The starting design was a 66-residue, three-helix minibinder set against a bacterial nucleotidyltransferase, which it met mainly through its first two helices.

Target sequence: MSPDEILLLKILRELKNVKLETILVGNVACALQGVPVMTQDIDFFVRDTSLNRKKIMQFAKNLKLSVLKPDEALSDMIRTENKEMVVDFVFRLGDKQSFERVRAHSKRVKIGNINAVVASLEDVLLAKKEADRPKDRVVIKLIEETIRIRNEIKKG

Starting binder sequence: MSKEEKIKRIVRPQIILYMTLKKQKKISKIHLLGIKFILKEQGLDLTDEEVKKAVKEVIEELKKEQ

Computed backbone of the complex, before any changes:
């Protein structure tokens, strides 16, 4: 079992333990759907509620993660990290995508004995295009090519 | 078309994409899970070992084509 799979499972188990509903987003979500991108940070989309912010703090405490930019009512994300991992919690995916809409489009990907809820490539792509950051332009092209190949396979 | 041939037709474009669009050494475990996911969406629910075997065979075939 690879170190990156072990770390991902450890994170997913603890999210289940604290009962935090998450959708896996970012580069790991893309890689789990066939996009050839680097998988460094692990990113989760969550609803922005006071209860969820408390669950993130408990998650970080249980995994011995430091919390960067402690929880403030107006922050758009919480970063948790230690020497082994960086786990980011974002309260938005793009400008106008509700948590419920992203969840409805999400895929289930089996990782060990856990079915992770993973944002669709289309929703991640939309969010990256809306952000329009120069660092994402290569990843955007890789996501687009992966979708194109997927569509070609379906045509037979 | 045999099941094995169908699997390789699905895997081959993913390996080409990975090798062409990223300077690469070996297919990571996360990417193997991505290939497994694509196969499952096409009705092919393979084990991890079956996916690894198919990926190895496709890589071998691509090297022979050079």

On binder helix 1, Ile10, Pro13 and Leu17 lay along the target's C-terminal helix, from Ile153 back to Glu145. The binder's Leu17 and Tyr18 also touched Pro36 in a target loop, and its Leu21 reached the target's Leu142. Binder helix 2 stretched from the target's N-terminus, past Ala31, Leu32, Gln33 and a strand bearing Lys107 and Val109, to Ile153. All structures and effects described here were computed, and none rests on a binding measurement. Each variant was built on and compared with the best design so far, called the reference, and every substitution was in the binder.

The first variant was Gln14→Glu, in helix 1, where the glutamine only grazed the target's Gly34, Thr146 and Ile149. Predicted binding was weaker, and the starting design stayed the reference. The glutamate made similarly faint contact with the target's Gly34, Pro36 and Thr146. A charge in these largely nonpolar surroundings probably lost favorable contact with water and found no partner in return.

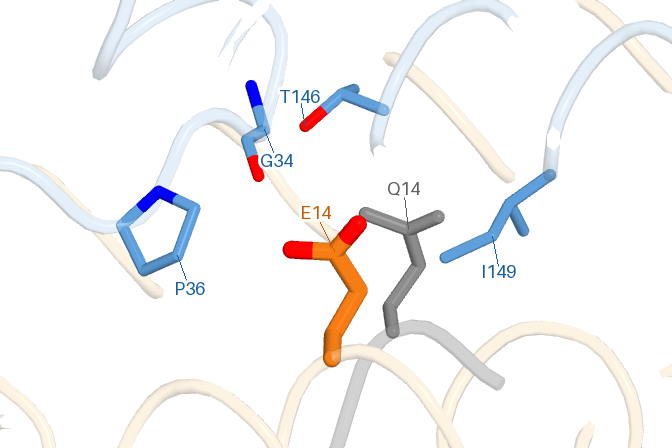
Gln14→Glu near the target's Gly34, Pro36, Thr146 and Ile149, with the old side chain in gray, the new one in orange and target residues in blue. Dashes in these pictures mark polar contacts in a single prediction; a bond that most other predictions lack is treated as absent in the text.

Gln14→Leu replaced the same loosely engaged glutamine with a hydrocarbon side chain. This variant outperformed the starting design in silico and became the reference. Leu14 settled against the target's Ile149, and the binder's Leu17 gained contact with the target's Leu142. Together with the glutamate result, this suggested that the site preferred a nonpolar group able to cover Ile149.

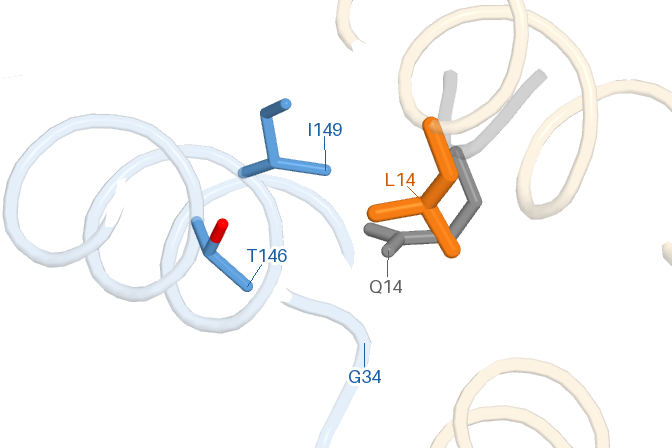
Gln14→Leu beside the target's Gly34, Thr146 and Ile149.

In helix 2, Gln42→Glu changed a residue that rested on the target's Ile153. The predicted gain was large, and Glu42 was carried forward with Leu14. The glutamate kept that contact, while the binder's Ile38 now lay against the target's Arg150 and its Glu41 formed a salt bridge with that arginine. The starting design's salt bridge from binder Lys29 to target Glu5 also reappeared. Glu42 made no salt bridge itself, but its charge may have suited the target's nearby Arg150 and Lys154 and helped seat the helix.

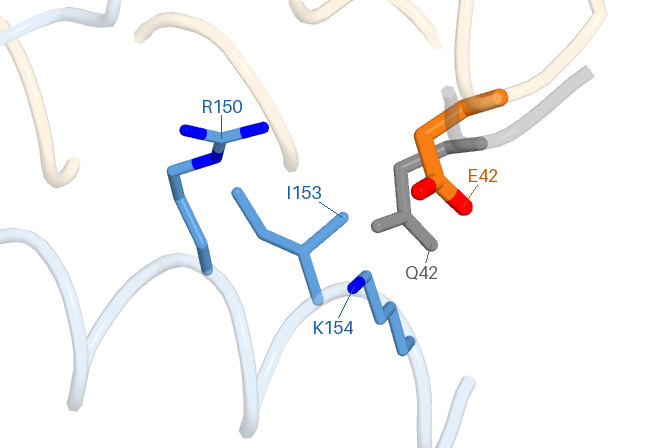
Gln42→Glu with the target's Arg150, Ile153 and Lys154.

Ile10→Ser put a small polar residue where helix 1 also leaned on the target's Ile153. By the model, the variant was far less likely to bind, and it was dropped. Ser10 still touched Ile153, and the binder's Glu42 reached the target's Lys154, but the Lys29 salt bridge to target Glu5 disappeared, as did the contacts of binder His31 with target Pro36 and binder Ile38 with target Arg150. Serine probably offered too little nonpolar surface to steady this end of the interface.

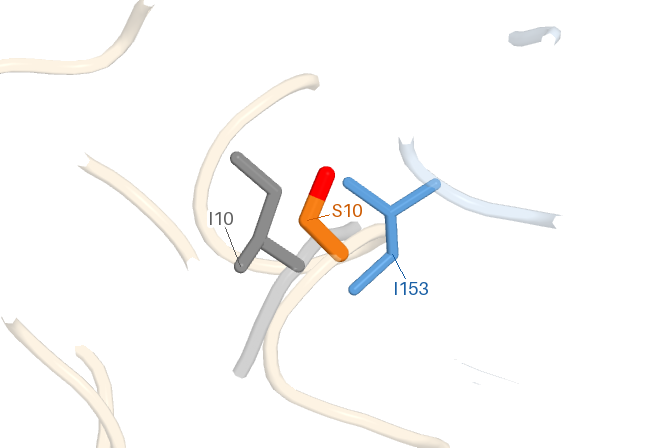
Ile10→Ser next to the target's Ile153.

Ile30→Ala shortened a helix 2 side chain that nestled against the target's Asp4, Ala31 and Leu32. Predicted affinity was much lower, so the reference kept its isoleucine. The model could no longer place the binder reliably, leaving no new contacts to interpret. A lone methyl group presumably left too much of this partly hydrophobic hollow empty.

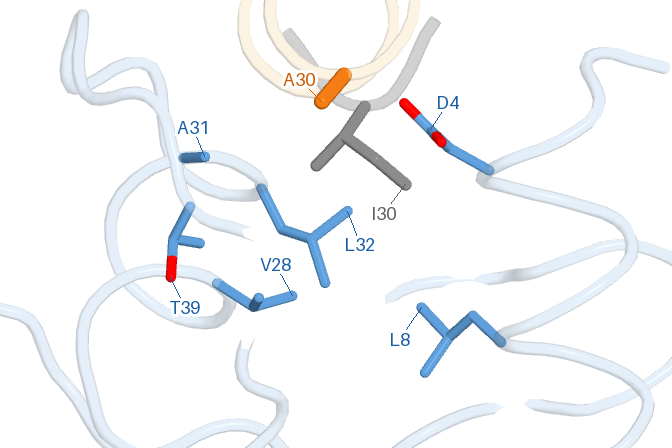
Ile30→Ala among the target's Asp4, Leu8, Val28, Ala31, Leu32 and Thr39.

Tyr18→Ser/Ile38→Met altered both contacting helices. The tyrosine had touched the target's Pro36, and the isoleucine its Gln33 and Arg150. Predicted binding was about the same, and neither substitution was kept. Both new residues retained their predecessors' partners. The binder's His31 shifted from the target's Ala31 and Val37 to Gly34, with a hydrogen bond to its backbone, and binder Leu21 left target Pro36. The aromatic ring at position 18 seemed dispensable, at least alongside Met38.

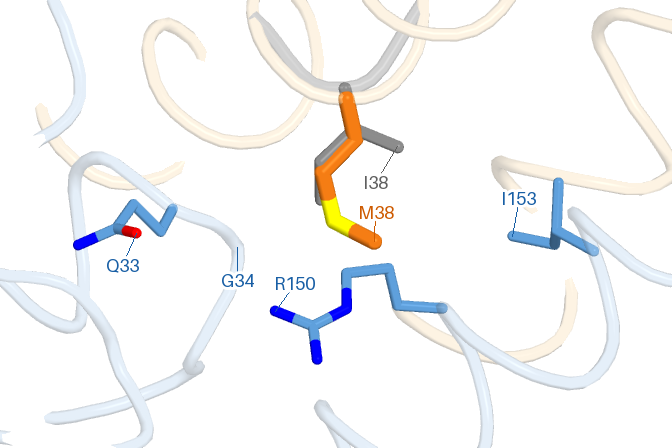
Ile38→Met with the target's Gln33, Gly34, Arg150 and Ile153.

Glu41→Trp placed a bulky aromatic group on helix 2, where the glutamate had paired with the target's Arg150. The result was a large predicted loss, and the reference stood. No dependable bound arrangement emerged. Removing the salt bridge was a likely cause, although crowding by the indole ring could have contributed.

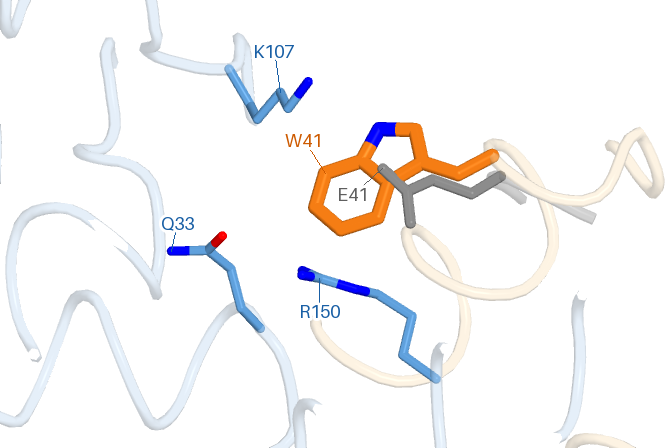
Glu41→Trp near the target's Gln33, Lys107 and Arg150.

One turn earlier in that helix, Phe37→Lys replaced a ring that lay across the target's Gln33, Lys107 and Val109. The variant underperformed in silico and was set aside. Of those partners, the lysine kept only Val109. The binder's Lys29 lost its hold on target Glu5, binder His31 moved from target Ala31 to Gly34, and binder Ile30 picked up target Thr39. A slender, positive side chain probably covered this surface poorly and may have been repelled by the target's Lys107.

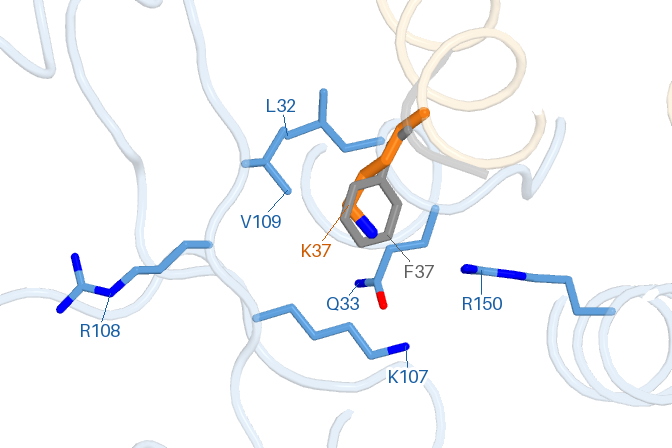
Phe37→Lys with the target's Leu32, Gln33, Lys107, Arg108, Val109 and Arg150.

Leu17→Val/Lys29→Met combined substitutions in helices 1 and 2. The leucine had spanned the target's Pro36, Leu142, Glu145, Thr146 and Ile149, while the lysine had touched its Ser2 and formed the salt bridge to Glu5. Predicted binding was far weaker, and the pair was discarded. The binder's position became too uncertain to assign contacts. Valine's shorter reach, its poorer fit in a helix, or the missing charge pair could each have mattered, and this variant could not separate them.

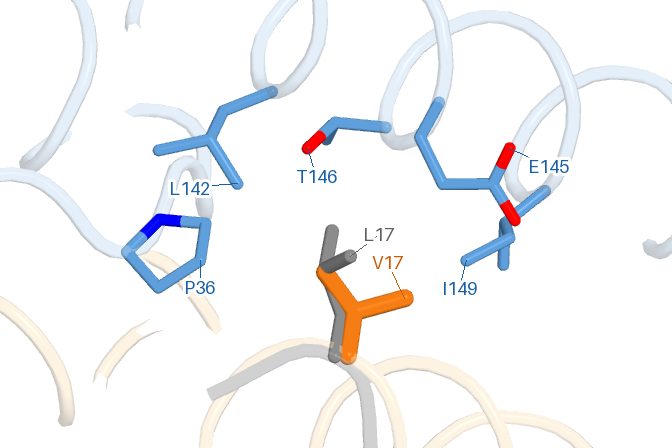
Leu17→Val amid the target's Pro36, Leu142, Glu145, Thr146 and Ile149.

Ile30→Glu/Phe37→Leu changed two hydrophobic residues of helix 2, the first in contact with the target's Asp4, Ala31 and Leu32, the second with its Gln33, Lys107 and Val109. The model rated this variant much less likely to bind, leaving the reference unchanged. It yielded no trustworthy docked structure. A glutamate in a hydrophobic hollow beside the target's acidic Asp4 was a plausible cause, but the loss of the phenyl ring may have shared responsibility.

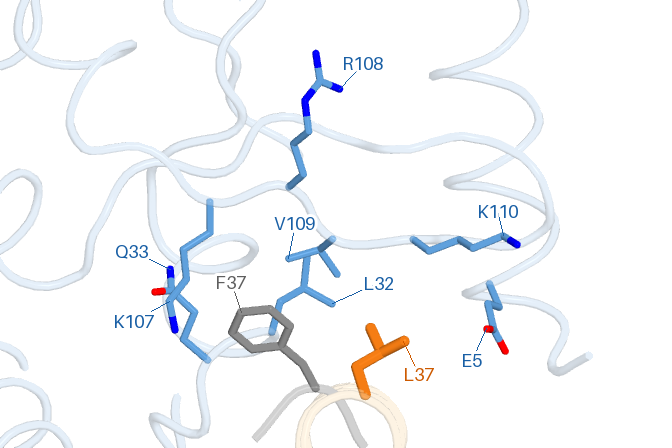
Phe37→Leu near the target's Leu32, Gln33, Lys107 and Val109.

Leu17→Asp introduced a short acidic residue where the leucine bridged the target's Pro36 and the helical stretch from Leu142 to Ile149. Predicted affinity was lower, and Leu17 stayed. The aspartate held only Pro36 and Ile149 and brought its charge close to the target's Glu145, while binder Ile38 lost target Gln33. Repulsion between the two acids and reduced coverage of the surface probably both counted against it.

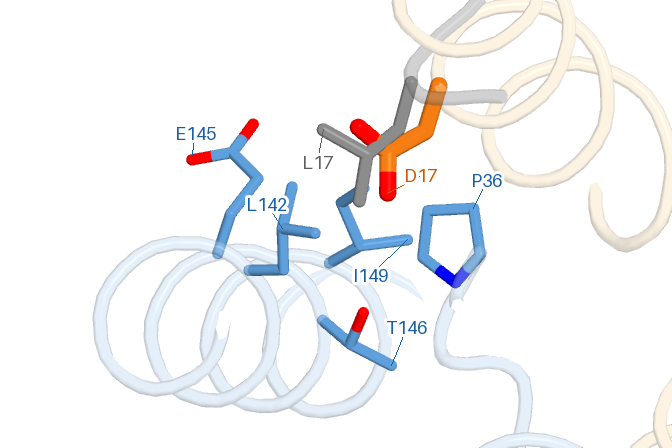
Leu17→Asp with the target's Pro36, Leu142, Glu145, Thr146 and Ile149.

Leu21→Val/His31→Phe paired substitutions in the loop after helix 1 and in helix 2. The leucine had touched the target's Pro36 and Leu142. The histidine had touched its Ala31 and Pro36 and made a hydrogen bond to the backbone of Val37. Predicted binding was stronger, and the variant became the reference, retaining Leu14 and Glu42. Val21 kept both partners, while Phe31 lay along the target's Gly34, Val35 and Pro36. A nonpolar ring on this loop may have outweighed the lost hydrogen bond, but neither substitution was tried alone, so the gain belonged to the pair.

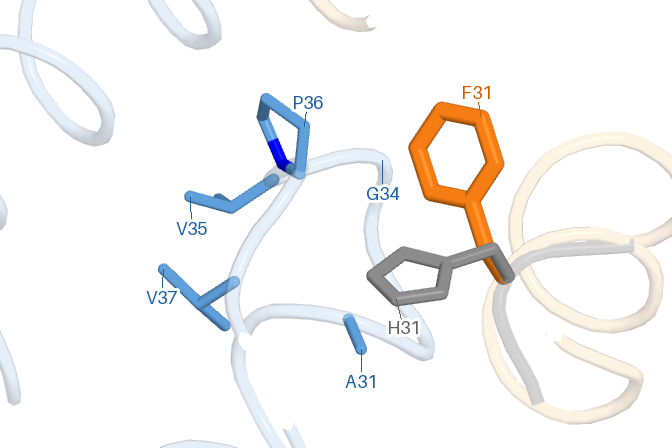
His31→Phe against the target's Ala31, Gly34, Val35, Pro36 and Val37.

Ile10→Val/Ile16→Thr modified two helix 1 residues. Ile10 rested on the target's Ile153, whereas Ile16 had no persistent contact with the target. The variant performed about as well as the reference in silico and was not adopted. Val10 still met Ile153, now joined by the binder's Arg9, and Thr16 stayed off the interface. Unlike serine, valine apparently preserved enough hydrophobic surface.

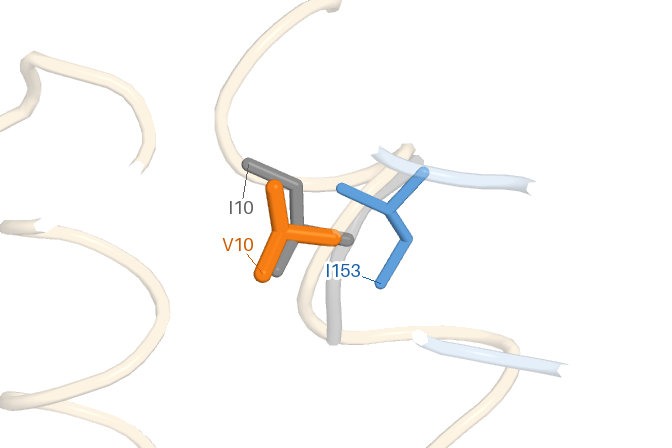
Ile10→Val beside the target's Ile153.

Met19→Arg/Lys64→Arg, in helices 1 and 3, involved two residues that did not consistently touch the target. There was no clear predicted gain or loss, and the reference remained. Neither arginine formed a lasting contact, which probably explained why the added positive charge made so little difference.

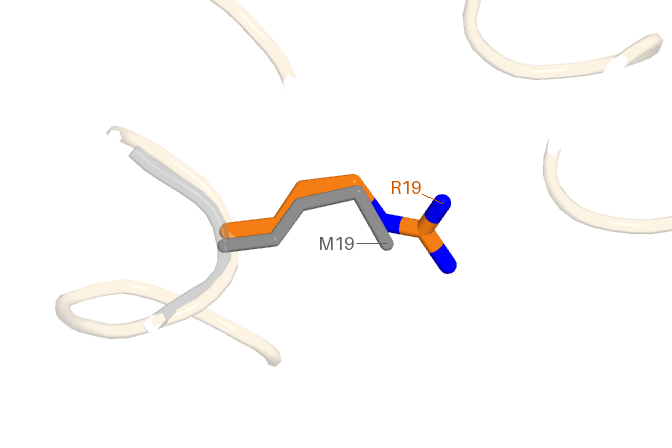
Met19→Arg, with no target residue close enough to be drawn.

Gln24→Gly/Lys52→Glu removed a loop side chain and reversed a charge on helix 3. The glutamine had touched the target's Val37 and Met38 and formed a hydrogen bond to the backbone of Pro36, while the lysine had no regular partner on the target. Predicted affinity was essentially unchanged, and the pair was not carried forward. Neither new residue engaged the target, and binder Leu17 lost target Leu142. The glutamine's contacts may have been worth little, unless the charge reversal masked their loss.

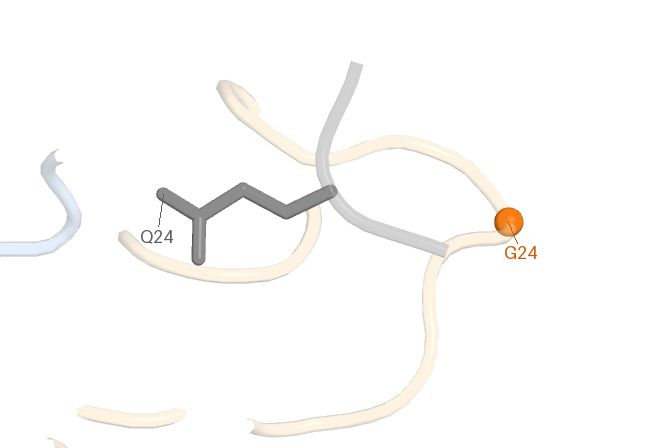
Gln24→Gly, with the old binder laid onto the new pose and no target residue close enough to be drawn.

Ile10→Val was also tried alone, trimming one methyl group from the side chain facing the target's Ile153. By the model, it was about as likely to bind as the reference, which kept Ile10. Again both Val10 and the binder's Arg9 touched Ile153. This supported the view that either branched hydrophobic residue could serve here.

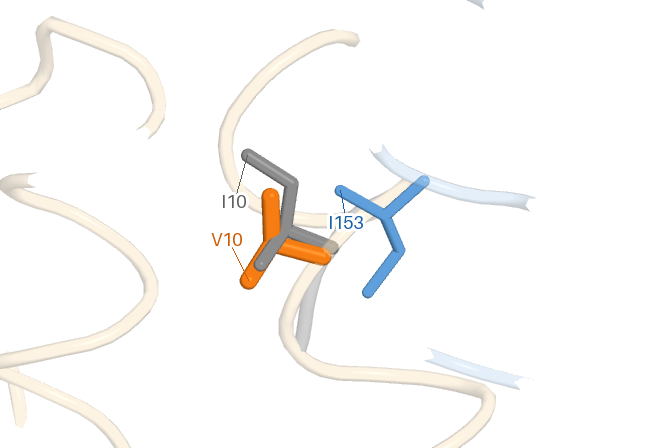
The single substitution Ile10→Val with the target's Ile153.

Leu17→His put a polar ring in place of the leucine lying between the target's Pro36 and its C-terminal helix. Predicted binding hardly changed, and the leucine was retained. His17 kept the target's Pro36, Glu145, Thr146 and Ile149, lost Leu142, and added a hydrogen bond to Thr146. Binder Pro13 gained target Ile153, while binder Leu14 lost target Ile149. Histidine probably succeeded in matching leucine, where aspartate had not, because it filled more of the space and brought no negative charge toward Glu145.

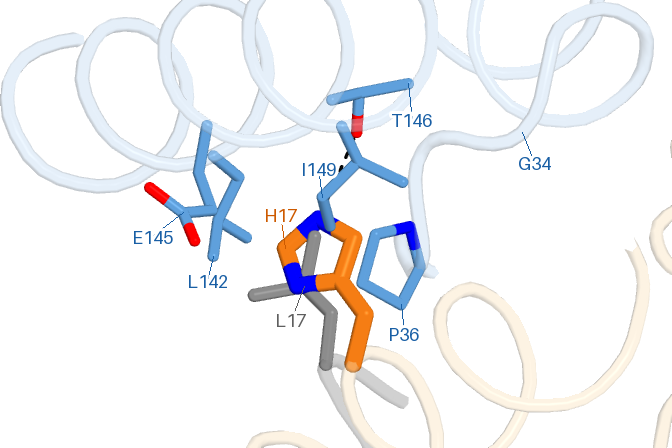
Leu17→His among the target's Gly34, Pro36, Leu142, Glu145, Thr146 and Ile149.

Ile30→Phe enlarged the helix 2 residue seated against the target's Asp4, Ala31 and Leu32. The variant was level with the reference in silico and did not replace it. The ring kept those partners and added the target's Glu5, Leu8 and Val28. Binder Lys25 gained target Met38, and binder Ile27 gained target Pro36 and Val37. However, binder Lys29 lost its salt bridge to Glu5, and binder Phe37 lost target Lys107. The hollow seemed to accept a larger hydrophobic group, with the extra packing perhaps offset by these losses.

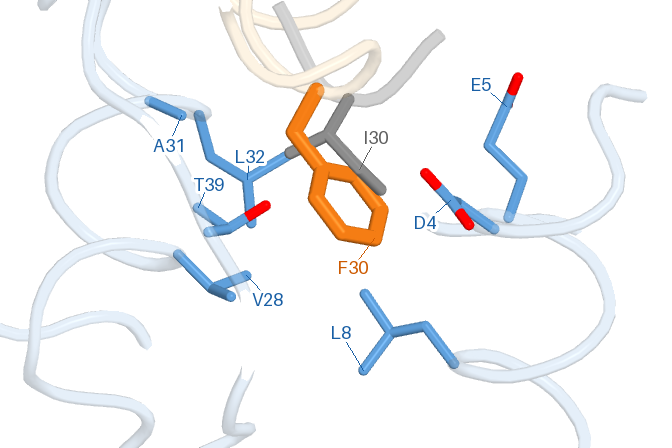
Ile30→Phe with the target's Asp4, Glu5, Leu8, Val28, Ala31, Leu32 and Thr39.

The best design overall carried Gln14→Leu/Leu21→Val/His31→Phe/Gln42→Glu. Its predicted binding was far stronger than that of the starting design, and its interface was modelled with confidence.

Final binder sequence: MSKEEKIKRIVRPLIILYMTVKKQKKISKIFLLGIKFILKEEGLDLTDEEVKKAVKEVIEELKKEQ

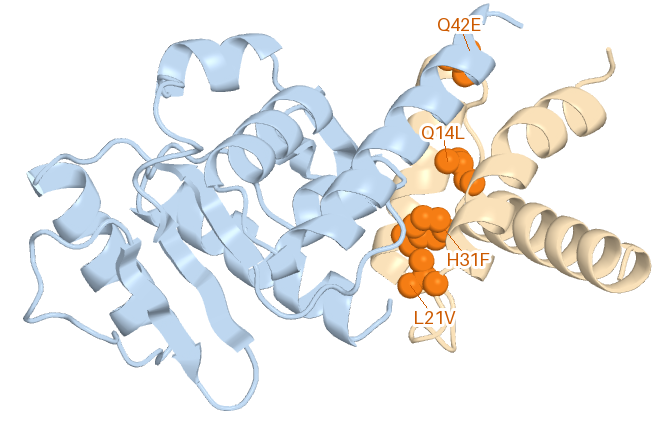
The whole final complex, with the target in pale blue, the binder in pale orange and the side chains that differ from the start as orange spheres.

Taken together, the predictions favored hydrophobic cover on the target's C-terminal helix: isoleucine or valine at binder position 10 against Ile153, and leucine at 14 against Ile149. Position 17, between that helix and the target's Pro36, accepted leucine or histidine. On helix 2, they favored a large hydrophobic residue at 30 beside the target's Ala31 and Leu32, phenylalanine at 37 over its Val109, and glutamates at 41 and 42 near its Arg150. Phenylalanine at 31, together with valine at 21, suited the target loop around Pro36. The binder's Lys29 often paired with the target's Glu5, though it was never tested alone, and binder positions 16, 18, 19, 24, 38, 52 and 64 tolerated the paired substitutions tried.

The predictions argued against shrinking position 10 to serine or 30 to alanine, placing acids at 14 or 17, putting lysine at 37, and trading Glu41 for tryptophan. Negative charge was favored beside the target's basic patch at Arg150, but not on the nonpolar surface around its Pro36 and Ile149 or next to its Glu145.